# A minibinder against a bacterial toxin

The target was the toxin component of a bacterial toxin-antitoxin system, possibly a single domain of it.

Target sequence: MRLKILADESVDFRIVTNLMNEGFEVISVLKEYQGIQDREVLELAHRFEALLLTEDKDFGEWVFAHKFRQTSVIFLRYYASEIEHIRRSVIKVLREHNVSLYGKFVVVTVKKIRIREIL

Starting minibinder, 69 residues: QNLLDRNLTPEEREEAIAYIREVMRINGYSEEQIEEFIAFAKEVAKKRGGANYGNIFPIFLMWDDYLDQ

Predicted structure:
Amino acid sequence: MRLKILADESVDFRIVTNLMNEGFEVISVLKEYQGIQDREVLELAHRFEALLLTEDKDFGEWVFAHKFRQTSVIFLRYYASEIEHIRRSVIKVLREHNVSLYGKFVVVTVKKIRIREIL
Amino acid sequence: QNLLDRNLTPEEREEAIAYIREVMRINGYSEEQIEEFIAFAKEVAKKRGGANYGNIFPIFLMWDDYLDQ
């Protein structure tokens, strides 16, 4: 029932802080696992059964490269000027879709949210 | 080490395209829509001077661009 979010080091920490303040369970790689490799981040996401929150295209490539296609991903795609809007988009998708986001590859922009299966 | 920092072989590229087709199918797209998208993605790659699509994820993101038009 409860979402668990693993935020990789690429995510603007203001977004991470905002999610925590809104009551989401967030594990920050930057705070708790600083310096681990991308593969290790993906392994943690699977171990914690967490949604991986990221802005880093490299994680998209890792997920699609067979070994990690079952990872639940929220990929943020926005310009730096849109930081205040993207914060709201992330909260919206988490609240509206909740546990249905597990197993999905989600692309979040300020204007659109696209939820897809990639198995 | 591997797939993030290099161009795909022709075989790997065909596998990437086949995978994208399958992903589009399970997400409810028709064969006509899938073929139209693949044609779109190839044209975008040509216009950007990239004979190689690189990796699967850029193609996946082109799918968003296609839908946004």
């Amino acid at each position: 029932m409860r979402l668990k979010i693993l935020a990789d080091e690429s995510v603007d920490f203001r977004i991470v802080t905002n999610l925590m303040n809104e009551g989401f369970e967030v594990i920050s790689v930057l705070k708790e696992y600083q310096g681990i490799q991308d593969r290790e981040v993906l392994e943690l996401a699977h171990r914690f059964e967490a949604l991986l929150l990221t802005e880093d295209k490299d994680f998209g490539e890792w997920v699609f490269a067979h070994k990690f296609r079952q990872t639940s991903v929220i990929f943020l795609r926005y310009y730096a000027s849109e930081i205040e809007h993207i914060r709201r988009s992330v909260i919206k998708v988490l609240r509206e879709h909740n546990v249905s986001l597990y197993g999905k590859f989600v692309v979040v922009t300020v204007k659109k949210i696209r939820i897809r299966e990639i198995l | 080490q591997n797939l993030l920092d290099r161009n795909l072989t022709p075989e790997e590229r065909e596998e990437a395209i086949a995978y994208i087709r399958e992903v589009m199918r399970i997400n409810g797209y028709s064969e006509e829509q899938i073929e139209e998208f693949i044609a779109f993605a190839k044209e975008v790659a040509k216009k950007r001077g990239g004979a190689n699509y690189g990796n699967i994820f850029p193609i996946f993101l082109m799918w968003d661009d296609y839908l946004d038009q």

The site spanned a target helix carrying K57, G60, E61, F64 and A65, strands carrying F75, R77, F105, R114 and R116, and nearby loops. The binder met it mainly with helices 1 and 3. All structures and outcomes here were computed, with designs judged at their predicted interfaces, and none was measured. Each mutant was made from the best design so far, called the baseline, and compared with it.

## The aromatic contacts

The mutant combining Y19N, F57Y and F60M was a poorer predicted binder. In helix 1, Y19 had lain against the target's F64, R69, I118 and L119, whereas asparagine only grazed F64. In helix 3, F57 had fitted among the target's K57, G60, E61, F64, F75 and F105, of which tyrosine kept just F105. The binder's M60 lost the target's F64 and I118. Much hydrophobic packing thus disappeared.

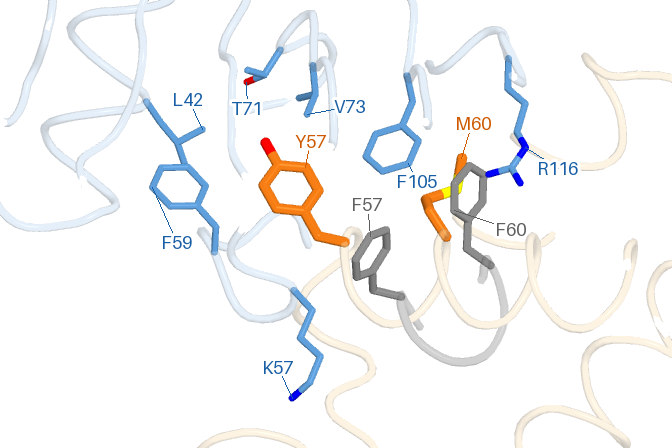
F57Y and F60M near target K57, F105 and R116, with old side chains in gray, new ones in orange and target residues in blue. Only one of the repeated predictions is pictured each time, with dashes for its possible hydrogen bonds; only those that persist from model to model count as bonds in the text.

With Y19N and F60M alone, the predicted effect was negative, and no reliable pose emerged. The binder's F60 had rested on the target's F64, F105, R116 and I118. Flexible methionine may replace that flat ring poorly, although Y19N could also have contributed.

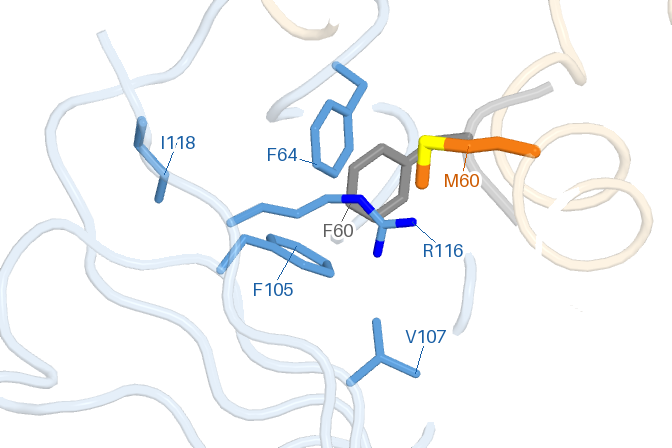
F60M beside target F64, F105, R116 and I118.

Y19N, N55Y and F57Y together gave a better predicted binder, which became the baseline. The pose shifted. The binder's N19 hydrogen-bonded to the backbone of target A65 and touched K67, while its I20 gained a backbone hydrogen bond with target F64. Binder Y55, in a loop, contacted target E61 as asparagine had, and Y57 kept most of the old ring's contacts. No substitution was isolated, but Y19N's presence here cast suspicion on F60M in the earlier mutants.

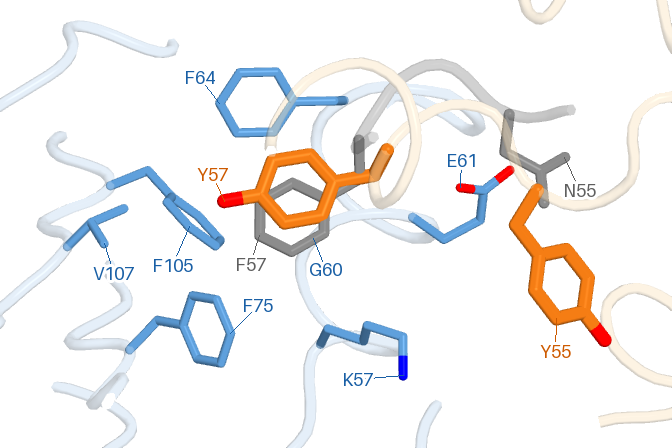
F57Y and N55Y with target G60, E61, F64, F75 and F105.

## The edges of the helices

A16L, N19H and I56P left predicted binding about the same, so the baseline stayed. The pose moved again. The binder's L16 scarcely reached target A65, against which alanine had packed, and H19 bonded to the backbone of target F64 instead of A65. Proline at binder position 56, lacking an amide hydrogen, lost the backbone bond to target E61. New packing on target L119 may have compensated.

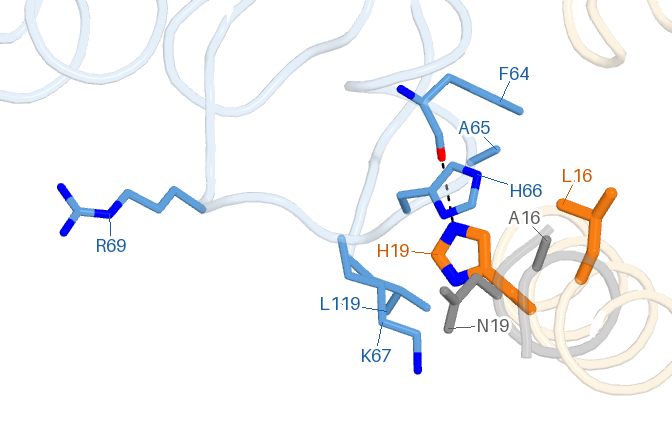
N19H and A16L near target F64, A65, K67 and L119.

L67K made no appreciable predicted difference and was not kept. Neither leucine nor lysine at this position in helix 3 touched the target steadily, which probably explained why a new charge was tolerated.

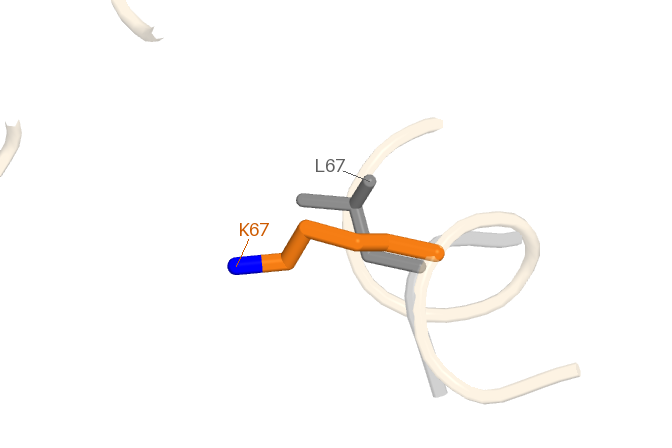
L67K, with no target residue close enough to be drawn.

## The charged borders

For N19D with Y29F, the predicted effect was strongly negative. The model could not place this mutant confidently. Aspartate lacks the amide with which the binder's N19 could donate a hydrogen bond to the backbone of target A65, and phenylalanine lacks the hydroxyl with which loop residue Y29 had bonded to target R116. Either loss could have mattered.

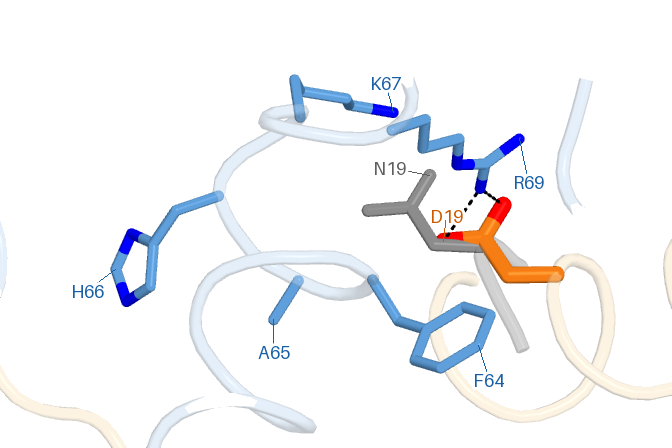
N19D beside target A65, H66 and K67.

D64Y alone made a far poorer predicted binder, with no dependable pose. The binder's D64, in helix 3, had formed salt bridges with target R114 and R116. A bulky, neutral ring could not offer these arginines the same charge pairing, suggesting that the carboxylate was an important anchor.

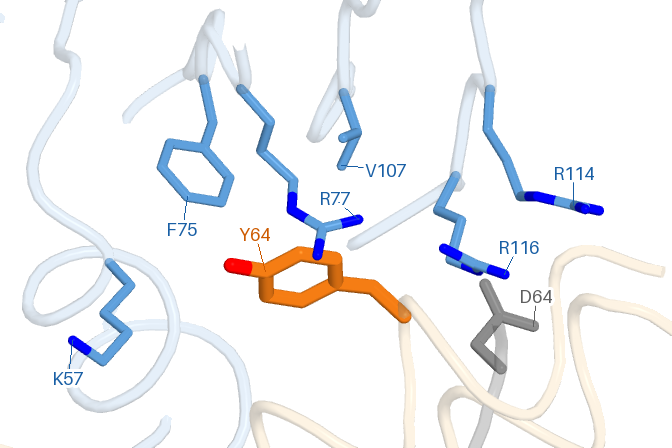
D64Y near target R77, R114 and R116, with the mutant laid onto the earlier design's pose.

The predicted effect of P58K was also large and negative, and the pose became uncertain. The binder's P58, near the start of helix 3, had packed against target K57. Lysine may have been repelled by that like charge, or proline's rigidity may have helped to position the neighboring aromatic residues.

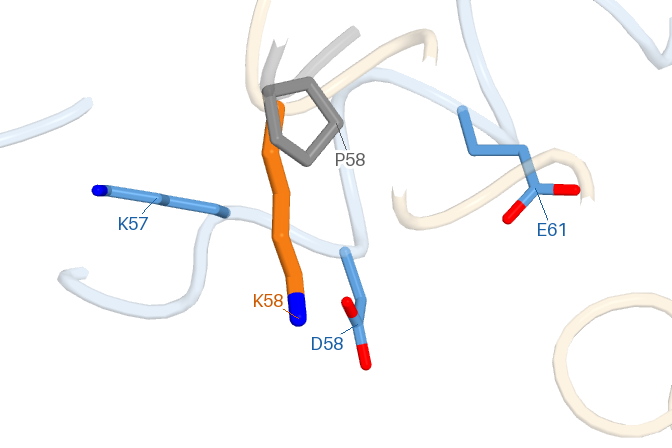
P58K near target K57, D58 and E61.

E22R paired with D64A produced a much poorer predicted binder that lacked a convincing pose. The binder's E22, in helix 1, had formed salt bridges with target K67 and R69, so arginine put a positive charge opposite positive charges. Alanine also removed the binder's pairing with target R114 and R116. The two effects could not be separated.

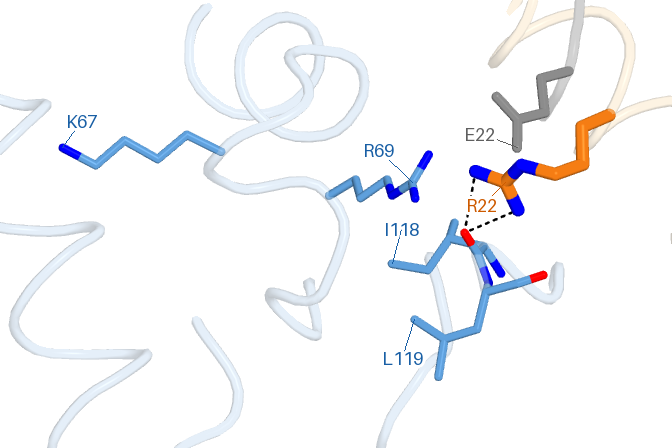
E22R near target K67 and R69.

## Helix 3 and its neighbors

I56L yielded a better predicted binder and was carried forward. Leucine kept the backbone hydrogen bond to target E61 but gave up isoleucine's packing on target A65, while the binder's D65 gained a salt bridge with target R114. Leucine generally suits helices better than beta-branched isoleucine and may have helped helix 3 settle, though the contacts did not establish a cause.

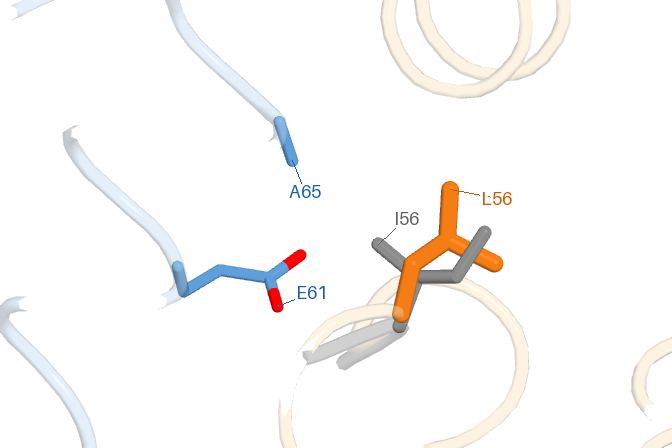
I56L beside target E61 and A65.

Combining N19P and D64R had a strongly negative predicted effect. No pose could be trusted. Proline removed the side chain that had bonded to the backbone of target A65 and could have distorted helix 1. Arginine at binder position 64 faced target R114 and R116, presumably turning attraction into repulsion.

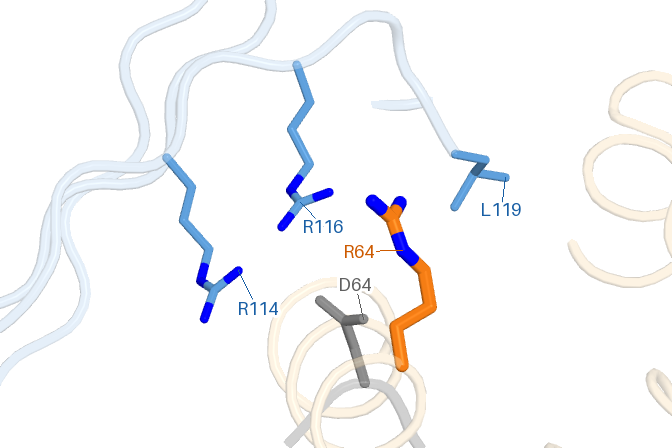
D64R near target R114 and R116.

The mutant carrying I20Y and D68E was a far poorer predicted binder. In helix 3, E68 preserved aspartate's salt bridges with target K112 and R114. In helix 1, Y20 packed on target F64 and A65 but lost isoleucine's backbone hydrogen bond, and the binder's F60 came away from target F64. Crowding by tyrosine seemed the likelier cause, although neither substitution was tested alone.

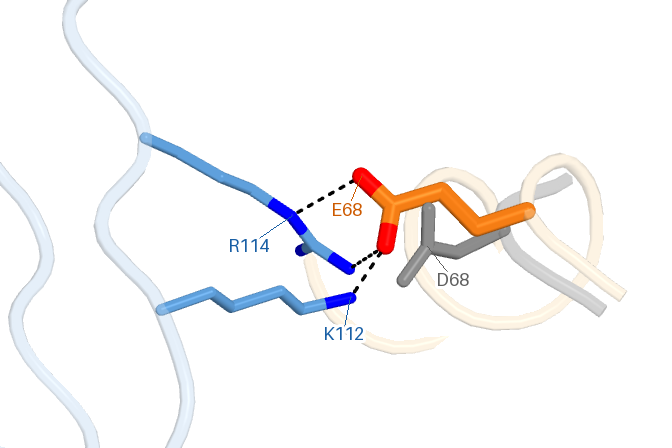
D68E with target K112 and R114.

For Y55F with Y57F, the predicted effect was positive, and both entered the baseline. The binder's F55 only brushed target E61, where tyrosine had packed. The restored F57 kept all of tyrosine's contacts and added target K57. This largely nonpolar pocket may prefer a ring without a hydroxyl, though F55 could share the credit. The salt bridge between binder D65 and target R114 vanished, so it was evidently dispensable.

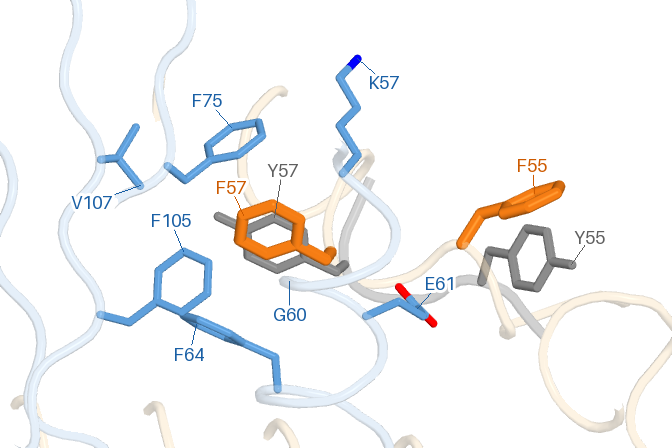
Y57F and Y55F with target K57, E61, F64, F75 and F105.

L4Y and F57W together made a much poorer predicted binder. The binder's L4, in the N-terminal loop, had touched target D58, E61 and W62, whereas tyrosine reached only D58. Tryptophan traded target F75 for V107. Nearby, the binder's F60 lost target F64, and its L61 lost target F75 and R77, as though the larger ring had pried helix 3 away.

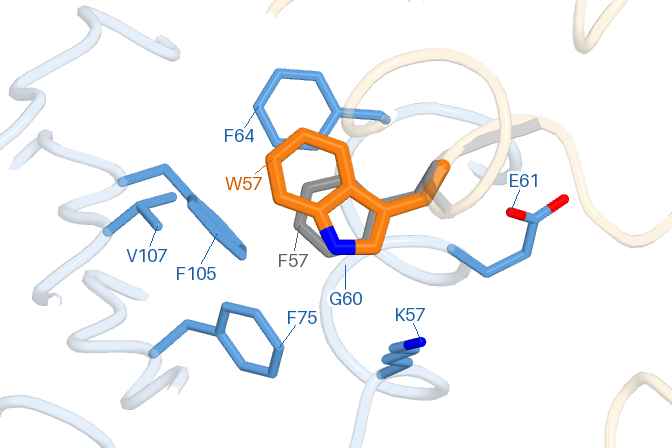
F57W among target G60, F64, F75, F105 and V107.

## Helix 1 and the N-terminal loop

E15T, E22S and Y53S had a large negative predicted effect. Binder positions 15 and 53 had little or no target contact before or after. Serine at position 22, however, lost glutamate's packing and salt bridge with target R69. Backbone hydrogen bonds from binder N19 to target R69 and from binder I20 to target F64 also went, as did the bridge between binder D64 and target R114. E22S was the most direct suspect, but was not isolated.

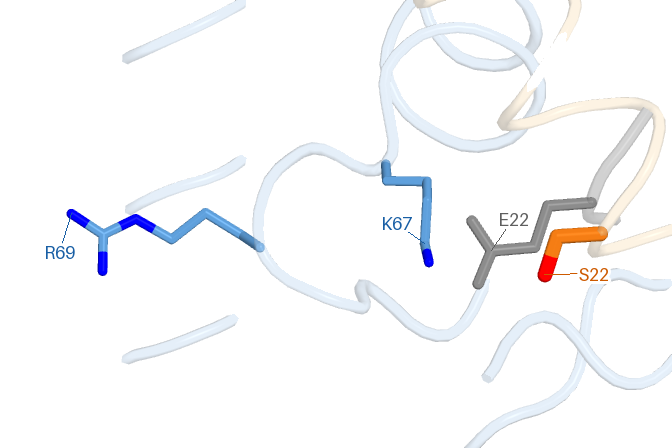
E22S near target K67 and R69.

On its own, N27A gave a far poorer predicted binder. Asparagine in helix 1 had packed on target R116 and E117 and hydrogen-bonded to the E117 backbone. Alanine retained only the R116 contact, and the binder's F60 lost its own packing on that arginine. The amide therefore appeared to fasten helix 1 to the target strand.

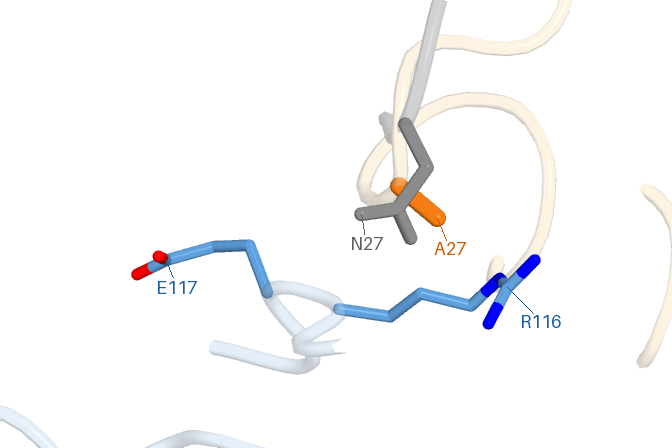
N27A beside target R116 and E117.

The predicted effect of N19Y, N27D and F57Y was strongly negative, with no credible pose. Both tyrosines had occurred in earlier designs that docked, which pointed tentatively to N27D. Aspartate could not donate a side-chain hydrogen bond to the backbone of target E117, and it brought a negative charge near that glutamate. Replacing the binder's N19, which had bonded to target A65, may have added to the cost.

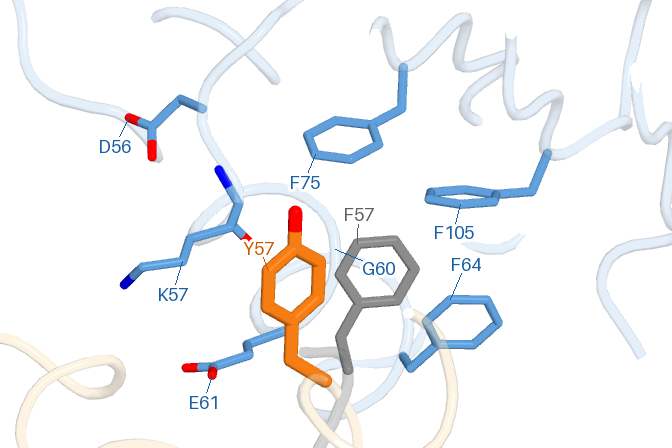
F57Y among target K57, E61, F64, F75 and F105.

L4E with E15A resulted in a poorer predicted binder. Binder position 15 grazed target A65 either way. Glutamate at position 4 lost leucine's packing on target D58, E61 and W62, plausibly because the acidic residues repelled it. The binder's L3 moved onto target D58 and E61, perhaps softening the loss.

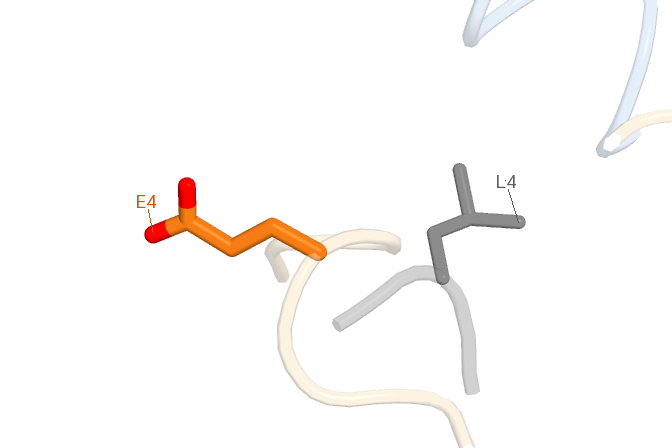
L4E with the old binder laid onto the new pose and no target residue close enough to be drawn.

## What the target wants

The best design was the baseline established by Y55F and Y57F. It differed from the start by Y19N, N55F and I56L, had a confidently modelled interface, and was a far better predicted binder.

Final sequence: QNLLDRNLTPEEREEAIANIREVMRINGYSEEQIEEFIAFAKEVAKKRGGANYGFLFPIFLMWDDYLDQ

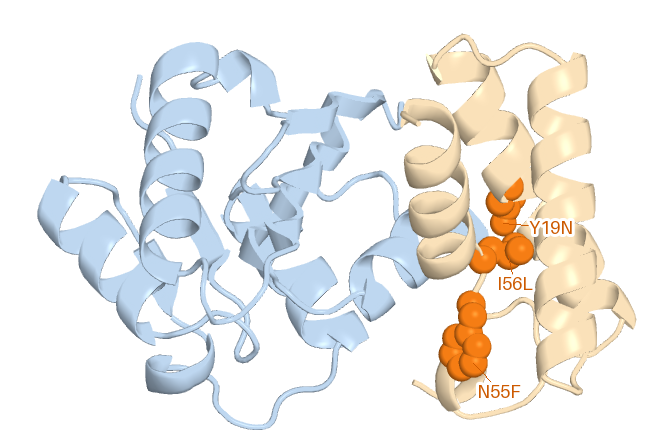
The whole final complex, with the target in pale blue, the binder in pale orange and side chains that differ from the start as orange spheres.

The predictions favored a hydrophobic center on the binder: F57 in the pocket by target G60, F64, F75 and F105, supported by P58, F60 and L61, with leucine preferred over isoleucine at position 56. Binder I20 against target F64 and L4 against target W62 extended that packing.

Around this center, they favored asparagines at binder positions 19 and 27, bonding to the target backbone, and acidic side chains facing the target's basic residues: D64 toward R114 and R116, E22 toward R69, and D68 toward K112 and R114. Binder position 67 tolerated lysine.

Single substitutions argued most clearly against removing the binder's N27 amide, replacing D64 with a neutral ring, or putting lysine at position 58. Combined mutants suggested, less firmly, avoiding larger rings at binder positions 20 and 57, methionine at 60, positive charges at 22 and 64, and negative charges at 4, 19 and 27.